# A helical minibinder against Synechocystis slr1840

The target is slr1840, an uncharacterized protein from Synechocystis sp.; the sequence used may represent one domain of it. Its binding site joins a largely nonpolar strand and loop to a neighbouring region of helices and loops bearing acidic and aromatic side chains.

Target sequence: MRQILIAPDSFKGTLSAGEVCQIALDVLAPEFDCVAHPLADGGEGTLEAIANNLDGQWQTVRVQGPLPDQTVDACYLWLPQEETAVIEMARASGLPLVPVGEHNPEIATSYGTGELITHAARRGAKQIQLAIGGSATNDAGLGLLMALGWQFLDSQGQSVGWGGQALGKVAEIIPPVLNAFPQVTVLCDVTNPFYGANGAAQVYAPQKGADPAMVQRLDQGLRHFARVVREFDGFEINFPRAGAAGGMGGGVAWALETKIESGFTAIAKLTQLEQAMAGCDLVITGEGCFDHQSPQGKVVGGVLELAKKINKPAIIVAGQCQLSQTVLPNVLKIFSLVGPDMPLEKALQHPQTALKKRLVQVKQYLIQSQN

Starting binder, 116 residues: SDEVEELARQIGYLAKIIFYIAEYLRRLAEKRGDPELKDAADKLRELAMRIRDLAEKFEETGNPEYLKQVAELVEEVAELIDEVLELAEKTGDPRLARFAETLAEYIETLAERLEK

Predicted complex (target, then binder):
Amino acid sequence: MRQILIAPDSFKGTLSAGEVCQIALDVLAPEFDCVAHPLADGGEGTLEAIANNLDGQWQTVRVQGPLPDQTVDACYLWLPQEETAVIEMARASGLPLVPVGEHNPEIATSYGTGELITHAARRGAKQIQLAIGGSATNDAGLGLLMALGWQFLDSQGQSVGWGGQALGKVAEIIPPVLNAFPQVTVLCDVTNPFYGANGAAQVYAPQKGADPAMVQRLDQGLRHFARVVREFDGFEINFPRAGAAGGMGGGVAWALETKIESGFTAIAKLTQLEQAMAGCDLVITGEGCFDHQSPQGKVVGGVLELAKKINKPAIIVAGQCQLSQTVLPNVLKIFSLVGPDMPLEKALQHPQTALKKRLVQVKQYLIQSQN
Amino acid sequence: SDEVEELARQIGYLAKIIFYIAEYLRRLAEKRGDPELKDAADKLRELAMRIRDLAEKFEETGNPEYLKQVAELVEEVAELIDEVLELAEKTGDPRLARFAETLAEYIETLAERLEK
């Protein structure tokens, strides 16, 4: 019996990767031996994708929210066999947690994300995979580091406090003594540097509620902090990816000596995607992409590259994306949910029906190709 | 490899603690106009830079020769800790004393781990 790996991204805005897998299992399983391997790229849905692949324990922790007077119940995924915690920053310090009229990266803190890391460390984590997408903050991880015991003091010897507004006040850095601290890997796909024209403040702070004057203050704060770090230990914090999540990428790389890794690569390693794919005859992958013509997503691209490497044929199921520009020798066929028989509006309103219809066509294609 | 990365990270973090103490001494020396504090700060900062560089080389190569060099530098730091504690007593600065004791504990723990 032909074994098929179902390894999709979510169809964002419509279907989770797990839902895509379940629909594919329902359509294909009578005729084929299907294995579900839902994926993510380090953004929203990452914990759920990993939980579908590994025996994990959800941990819910009451932590500091992005606003100073806000607490939230945030969850992360504990993987006891892997001695690994998977943490999504956005669940504690994310923009969706902030009421729209209250978006303010000068005030928003990453402290709650540090509290999740502390909780995971106390639980016995040796490794932390930290997904940093969707943040409300521009504090360079100061809040996170303070929760871990770092102190950042002004010229008067007082705490600089929280938020992006604190960055420009830093005059003294006091690290904690951390024994047996988990190794932290930041999951990040943006390449922005810490400060400057393409930096965290200029590019991303407007989306978090900054007006032009605030953007300039935040960028100046990041520049000041970079200088203080350089004077502290010579670390050059303004590198590619350092600007991710309001400077979090740079801040934790400096302070915790983390590595920054693509979200797909980290998730693929953690869930043993290569091993799962090697055990199958065919891979079906896919993504939503309903609203514009764009390059293939990082999950689909990563799955296809791996399939090529280990010589596995692949089928792509996508919302509306024009994948004809991506020519890979192992891609047998591309199926789009949107087409003459399924207009865009209908596919968005009924994404499960649209996906099921295309998977029936995939099934028919596979049955015919066996002969 | 996981052991190499963990040990390299711990050695790198030692360097950060030493950088902190050096920077604290530098600021205290500036406030008091004390050249003895400044000399200790300069010595600690140089040792921290050397320790960090060795940690990076160890992480990149896995070569235990870099750990021997770290151990030699840790011995130099241990000697400077005694000097720092004397300065803490002379100045009456309780933060300096507490940080020197914390550094001494960290070095002792790290030395046990360097034993293999």

All structures and outcomes here are computed, so experiments might show different effects on binding. Each step is compared with the reference, the best design up to that point.

## Helices 1 and 2 at Phe181 and around Asp233

The first step, R9I, makes predicted binding much weaker. In the starting design, Arg9 on binder helix 1 hydrogen-bonds to the backbone of target Phe181 and rests against Phe181 and Gln183. The isoleucine side chain cannot form that bond, which may be why the variant has no reliable bound position. Arg9 stays.

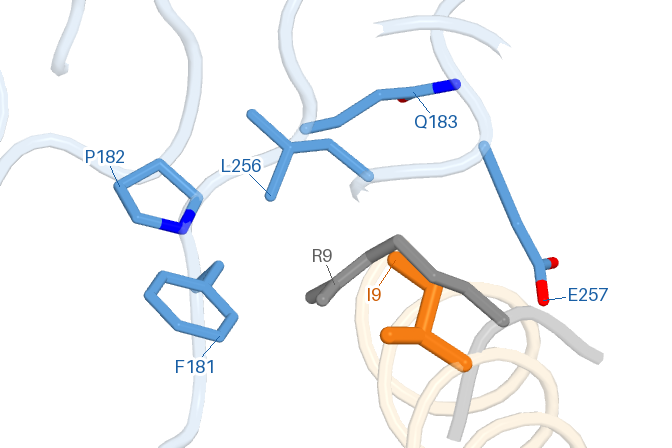
R9I, with the old side chain in gray, the new one in orange, and target residues including Phe181, Gln183 and Glu257 in blue. Only one of the repeated predictions is pictured each time, with dashes for its possible hydrogen bonds; the text counts only contacts that most of the models share.

With M49Y, on helix 2, predicted binding is much stronger. Met49 has no lasting contact with the target, and Tyr49 only grazes target Asp233 and Gly234. Elsewhere, binder Arg52 gains a salt bridge to Asp233 and binder Lys16 settles against target Glu257, although binder Arg9, Phe19 and Arg27 each lose a contact. The tyrosine's own contacts do not explain so large a gain, which may be indirect. This variant becomes the reference.

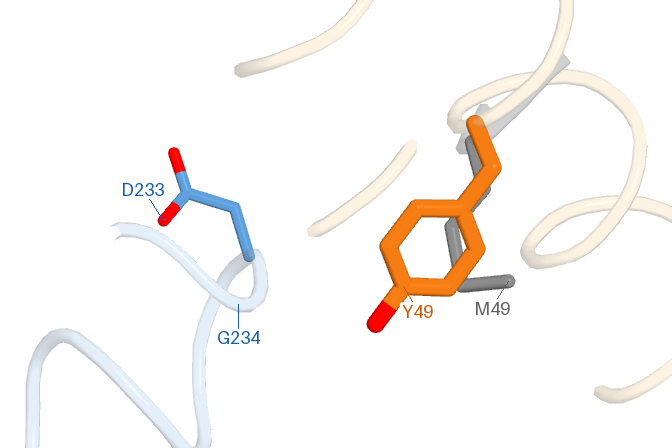
M49Y beside target Asp233 and Gly234.

K16M, on helix 1, gives far weaker predicted binding. Binder Lys16 lies against target Trp150, Phe232 and Ala255, forms salt bridges with Asp233 and Glu257, and hydrogen-bonds to the Trp254 backbone. Methionine offers a similar nonpolar stem without the charged tip, and no convincing complex emerges. The charge therefore seems important, and lysine is retained.

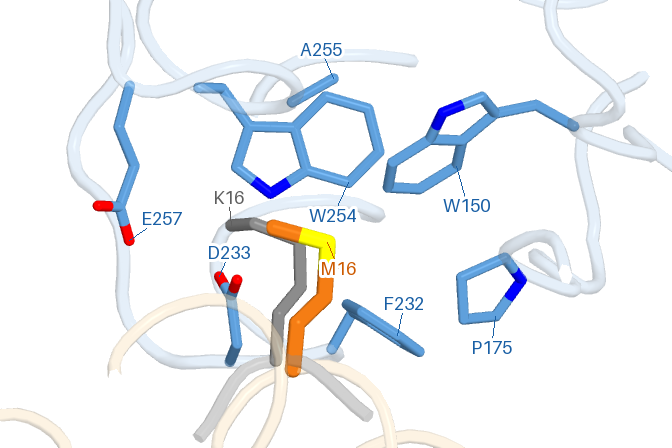
K16M among target Trp150, Phe232, Asp233, Trp254 and Glu257.

Predicted binding is much weaker after F19Y, one helical turn further along. Binder Phe19 sits against target Asp233, whereas the tyrosine variant cannot be placed with confidence. The added hydroxyl may lack room or be costly to bury. The reference is unchanged.

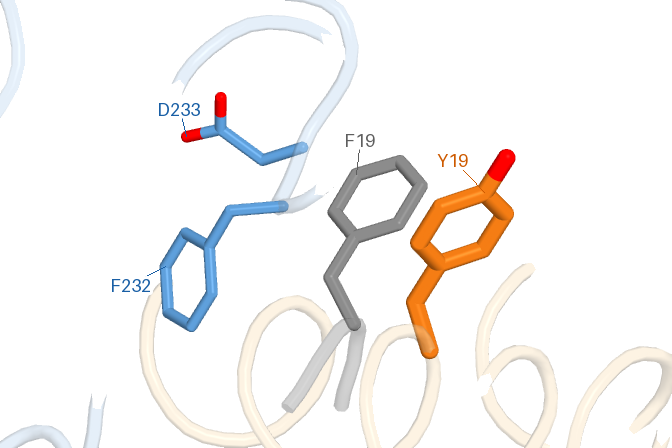
F19Y near target Phe232 and Asp233.

## The Val177–Asn179 loop and the acidic side chains

The next step pairs R27Y with Y106L, and predicted binding becomes far weaker. In the reference, binder Arg27 forms a salt bridge with target Glu172, while Tyr106 on binder helix 4 brushes target Val177 and Asn179. The variant has no dependable docking arrangement and is set aside. Losing either the charge at 27 or the ring at 106 could be responsible.

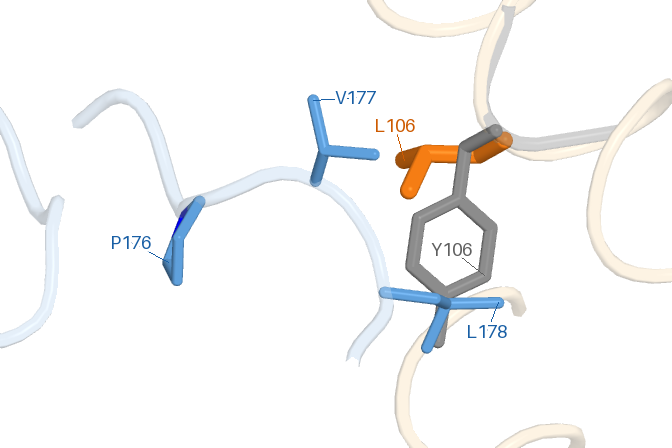
Y106L with target Pro176, Val177 and Leu178, the old binder superimposed on the new pose.

Together, F19L and R52Y make predicted binding much weaker. Both binder positions meet target Asp233: Phe19 lies against it, and Arg52 engages its backbone and its charge. With no credible complex to inspect, disruption around Asp233 is a plausible cause, but the two effects cannot be separated. Neither substitution is kept.

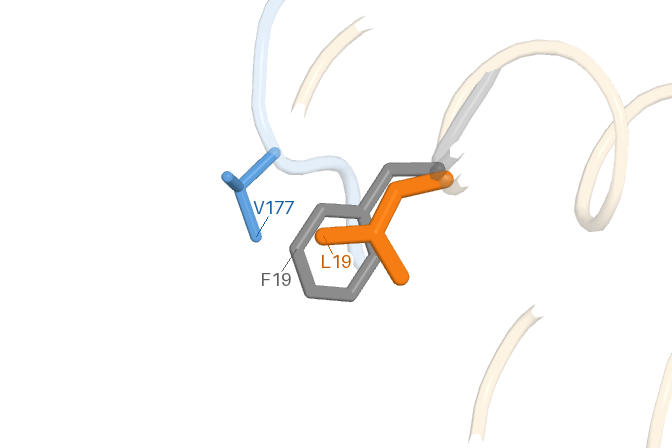
F19L with target Val177, the old binder superimposed on the new pose.

E23R with Y106F yields slightly stronger predicted binding. Glu23 on binder helix 1 makes no persistent contact, but Arg23 forms a salt bridge with target Glu231, hydrogen-bonds to its backbone and leans on Phe232. Binder Phe106 fits against target Asn179, which the tyrosine only skims. Better charge matching and a closer ring fit may both contribute, and both substitutions enter the reference.

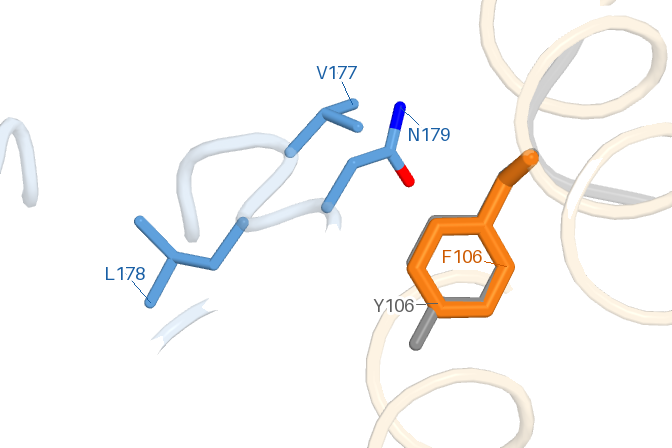
Y106F beside target Val177, Leu178 and Asn179.

When F19K accompanies the reversion F106Y, predicted binding is far weaker. The binder rings that meet target Asp233 and Asn179, respectively, are both replaced, and the bound position becomes uncertain. Because earlier references tolerate Tyr106, suspicion falls on Lys19, though this step does not isolate it. An acidic neighbour apparently does not guarantee that a positive charge will fit. Both phenylalanines remain.

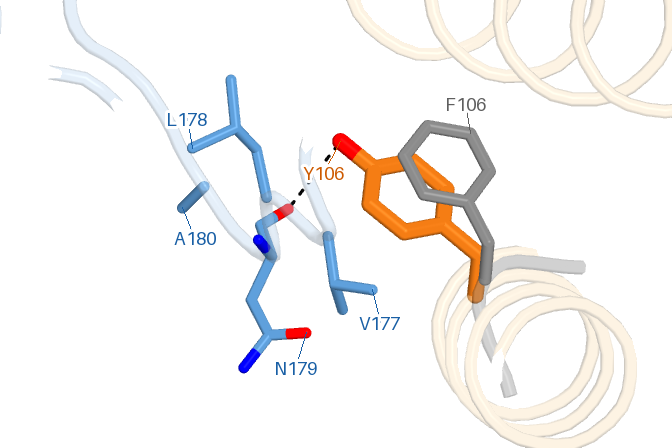
F106Y beside target Val177, Leu178, Asn179 and Ala180.

Combining R52Q with F106Y also leaves predicted binding much weaker. Glutamine can donate hydrogen bonds but cannot reproduce the salt bridge from binder Arg52 to target Asp233, and the ring against target Asn179 changes again. No trustworthy complex results. The lost charge is the likelier cause, although the reversion may add to it, and the reference stands.

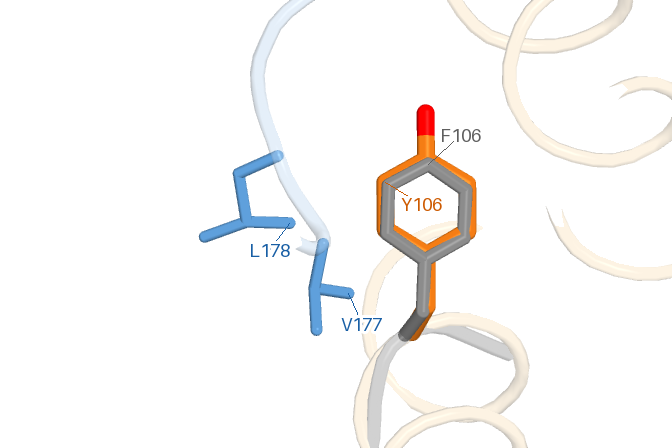
F106Y with target Val177 and Leu178, the old binder superimposed on the new pose.

## Glu257 and the loop around Pro175

Four substitutions, G12R, I17L, T102Q and T109E, together make predicted binding stronger. On binder helix 1, Gly12 hardly reaches target Glu257, whereas Arg12 lies along it, adding a salt bridge and a hydrogen bond to its backbone. Binder Leu17 replaces the isoleucine's faint contact with target Pro176 by nonpolar packing against Pro175 and Val177.

On helix 4, Gln102 keeps the threonine's contact with target Val177, and Glu109 turns a marginal contact with target Asn179 into a hydrogen bond. Binder Phe19 and Phe106 also gain contacts with target Phe232 and Leu178, respectively, while binder Tyr13 loses one with Glu257. No single substitution can be credited, and all four are carried forward.

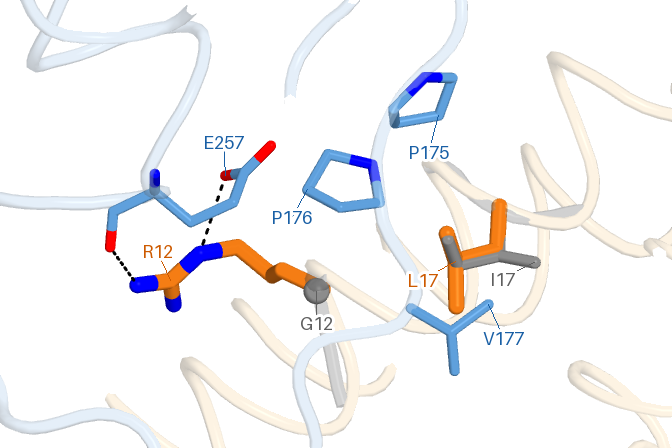
I17L and G12R with target Pro175, Pro176, Val177 and Glu257.

R9S with E59Q produces much weaker predicted binding. Binder Ser9 loses the arginine's hydrogen bond to target Phe181 and only brushes Gln183, Leu256 and Glu257. On helix 2, Gln59 just reaches target Lys259, where Glu59 has no regular partner. New contacts appear elsewhere, but binder Arg12, Tyr13 and Lys16 each lose one. The result echoes R9I and suggests a need for arginine's reach, without clearing E59Q. The pair is dropped.

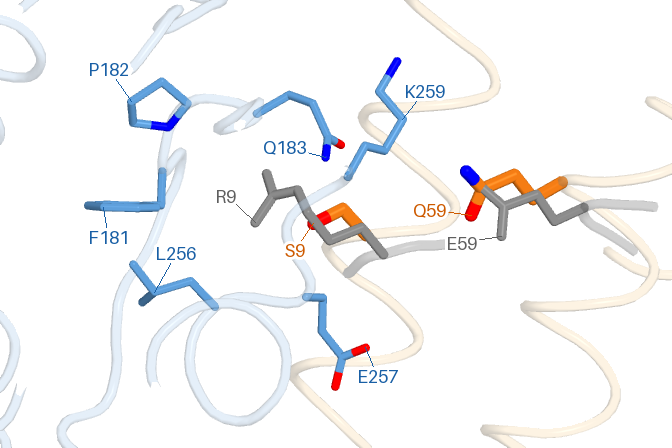
R9S and E59Q with target Phe181, Gln183, Glu257 and Lys259.

Predicted binding is again far weaker with R12G and R52T. Binder Gly12 gives up the salt bridge and hydrogen bond to target Glu257, and Thr52 gives up those to target Asp233. Binder Lys16 also loses much of its packing, while Arg9 and Arg27 each gain a contact. Removing two positive charges from this acidic patch probably accounts for the decline, and both arginines are retained.

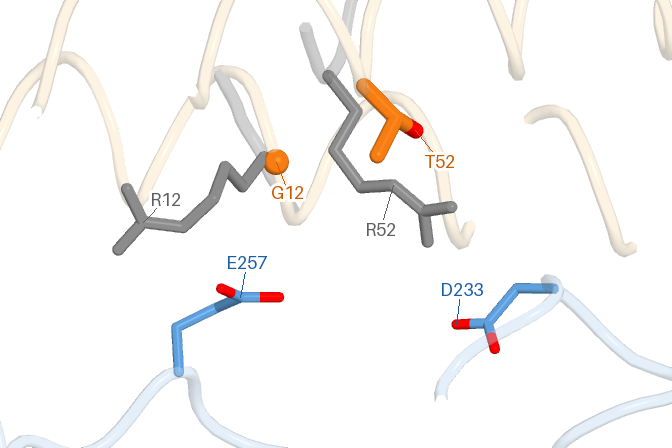
R12G and R52T with target Asp233 and Glu257.

L17Y alone makes predicted binding weaker. Binder Tyr17 keeps the leucine's contacts with target Pro175 and Val177 and adds Pro176. However, binder Arg12 and Lys16 each lose an interaction with target Glu257, and binder Tyr20 parts from target Ile173. The larger ring may nudge helix 1 out of place, so that an extra local contact costs others along the helix. Leu17 stays.

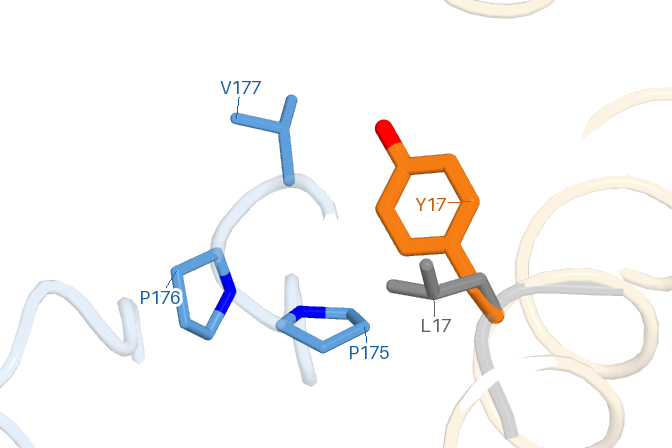
L17Y beside target Pro175, Pro176 and Val177.

R9E, together with the reversions R12G, Q102T and E109T, gives much weaker predicted binding. The step removes the binder side chains that hydrogen-bond to target Phe181, Glu257 and Asn179 and shortens the one against Val177, leaving no well-defined complex. Glu9 may also repel target Glu257. Earlier references tolerate the three restored residues, which points toward position 9 without isolating it. The reference is kept.

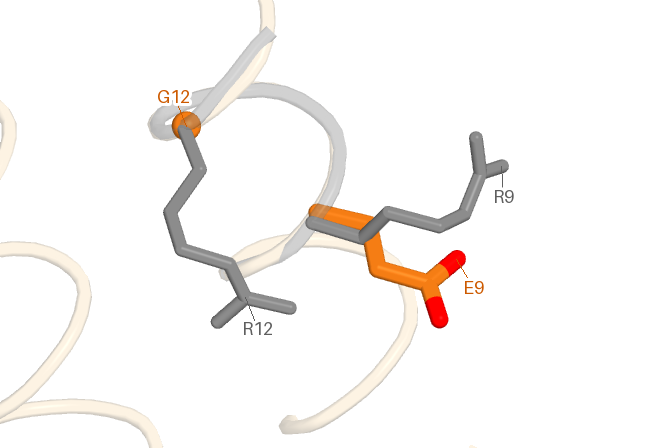
R9E and R12G, with the old binder superimposed on the new pose and no target residue close enough to draw.

## The assembled interface

The best design carries G12R, I17L, E23R, M49Y, T102Q, Y106F and T109E. Its predicted binding is much stronger than that of the start, and its interface is modelled with confidence.

Final sequence: SDEVEELARQIRYLAKLIFYIARYLRRLAEKRGDPELKDAADKLRELAYRIRDLAEKFEETGNPEYLKQVAELVEEVAELIDEVLELAEKTGDPRLARFAEQLAEFIEELAERLEK

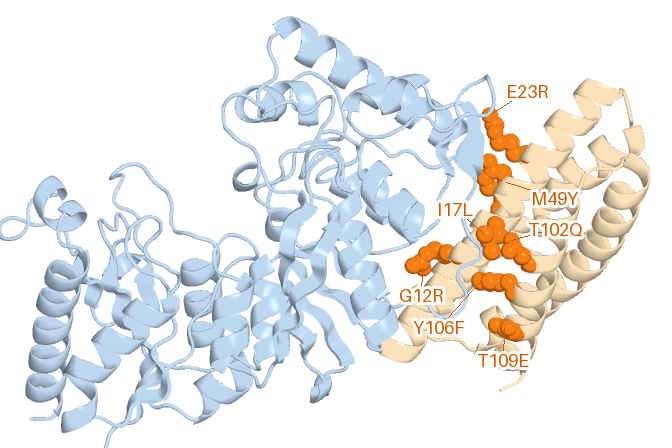
The final complex, with the target in pale blue, the binder in pale orange and side chains that differ from the start as orange spheres.

The predictions favor long, positively charged binder side chains facing target Glu231, Asp233 and Glu257. Lys16 has the most direct support, while Arg12, Arg23 and Arg52 are tested only in combinations. They also favor Arg9, which reaches the target Phe181 backbone, Phe19 against target Phe232 and Asp233, and Tyr49, despite its scant contact.

Along the target's Pro175–Asn179 loop, the preferred binder set is Leu17, Gln102 and Phe106 for packing, with Glu109 as a hydrogen-bond partner. Binder Tyr13 and Tyr20 also line this region but are never varied. The predictions argue against replacing the basic residues at 9, 16 and 52, exchanging Phe19 even for tyrosine, or putting a bulky tyrosine at 17.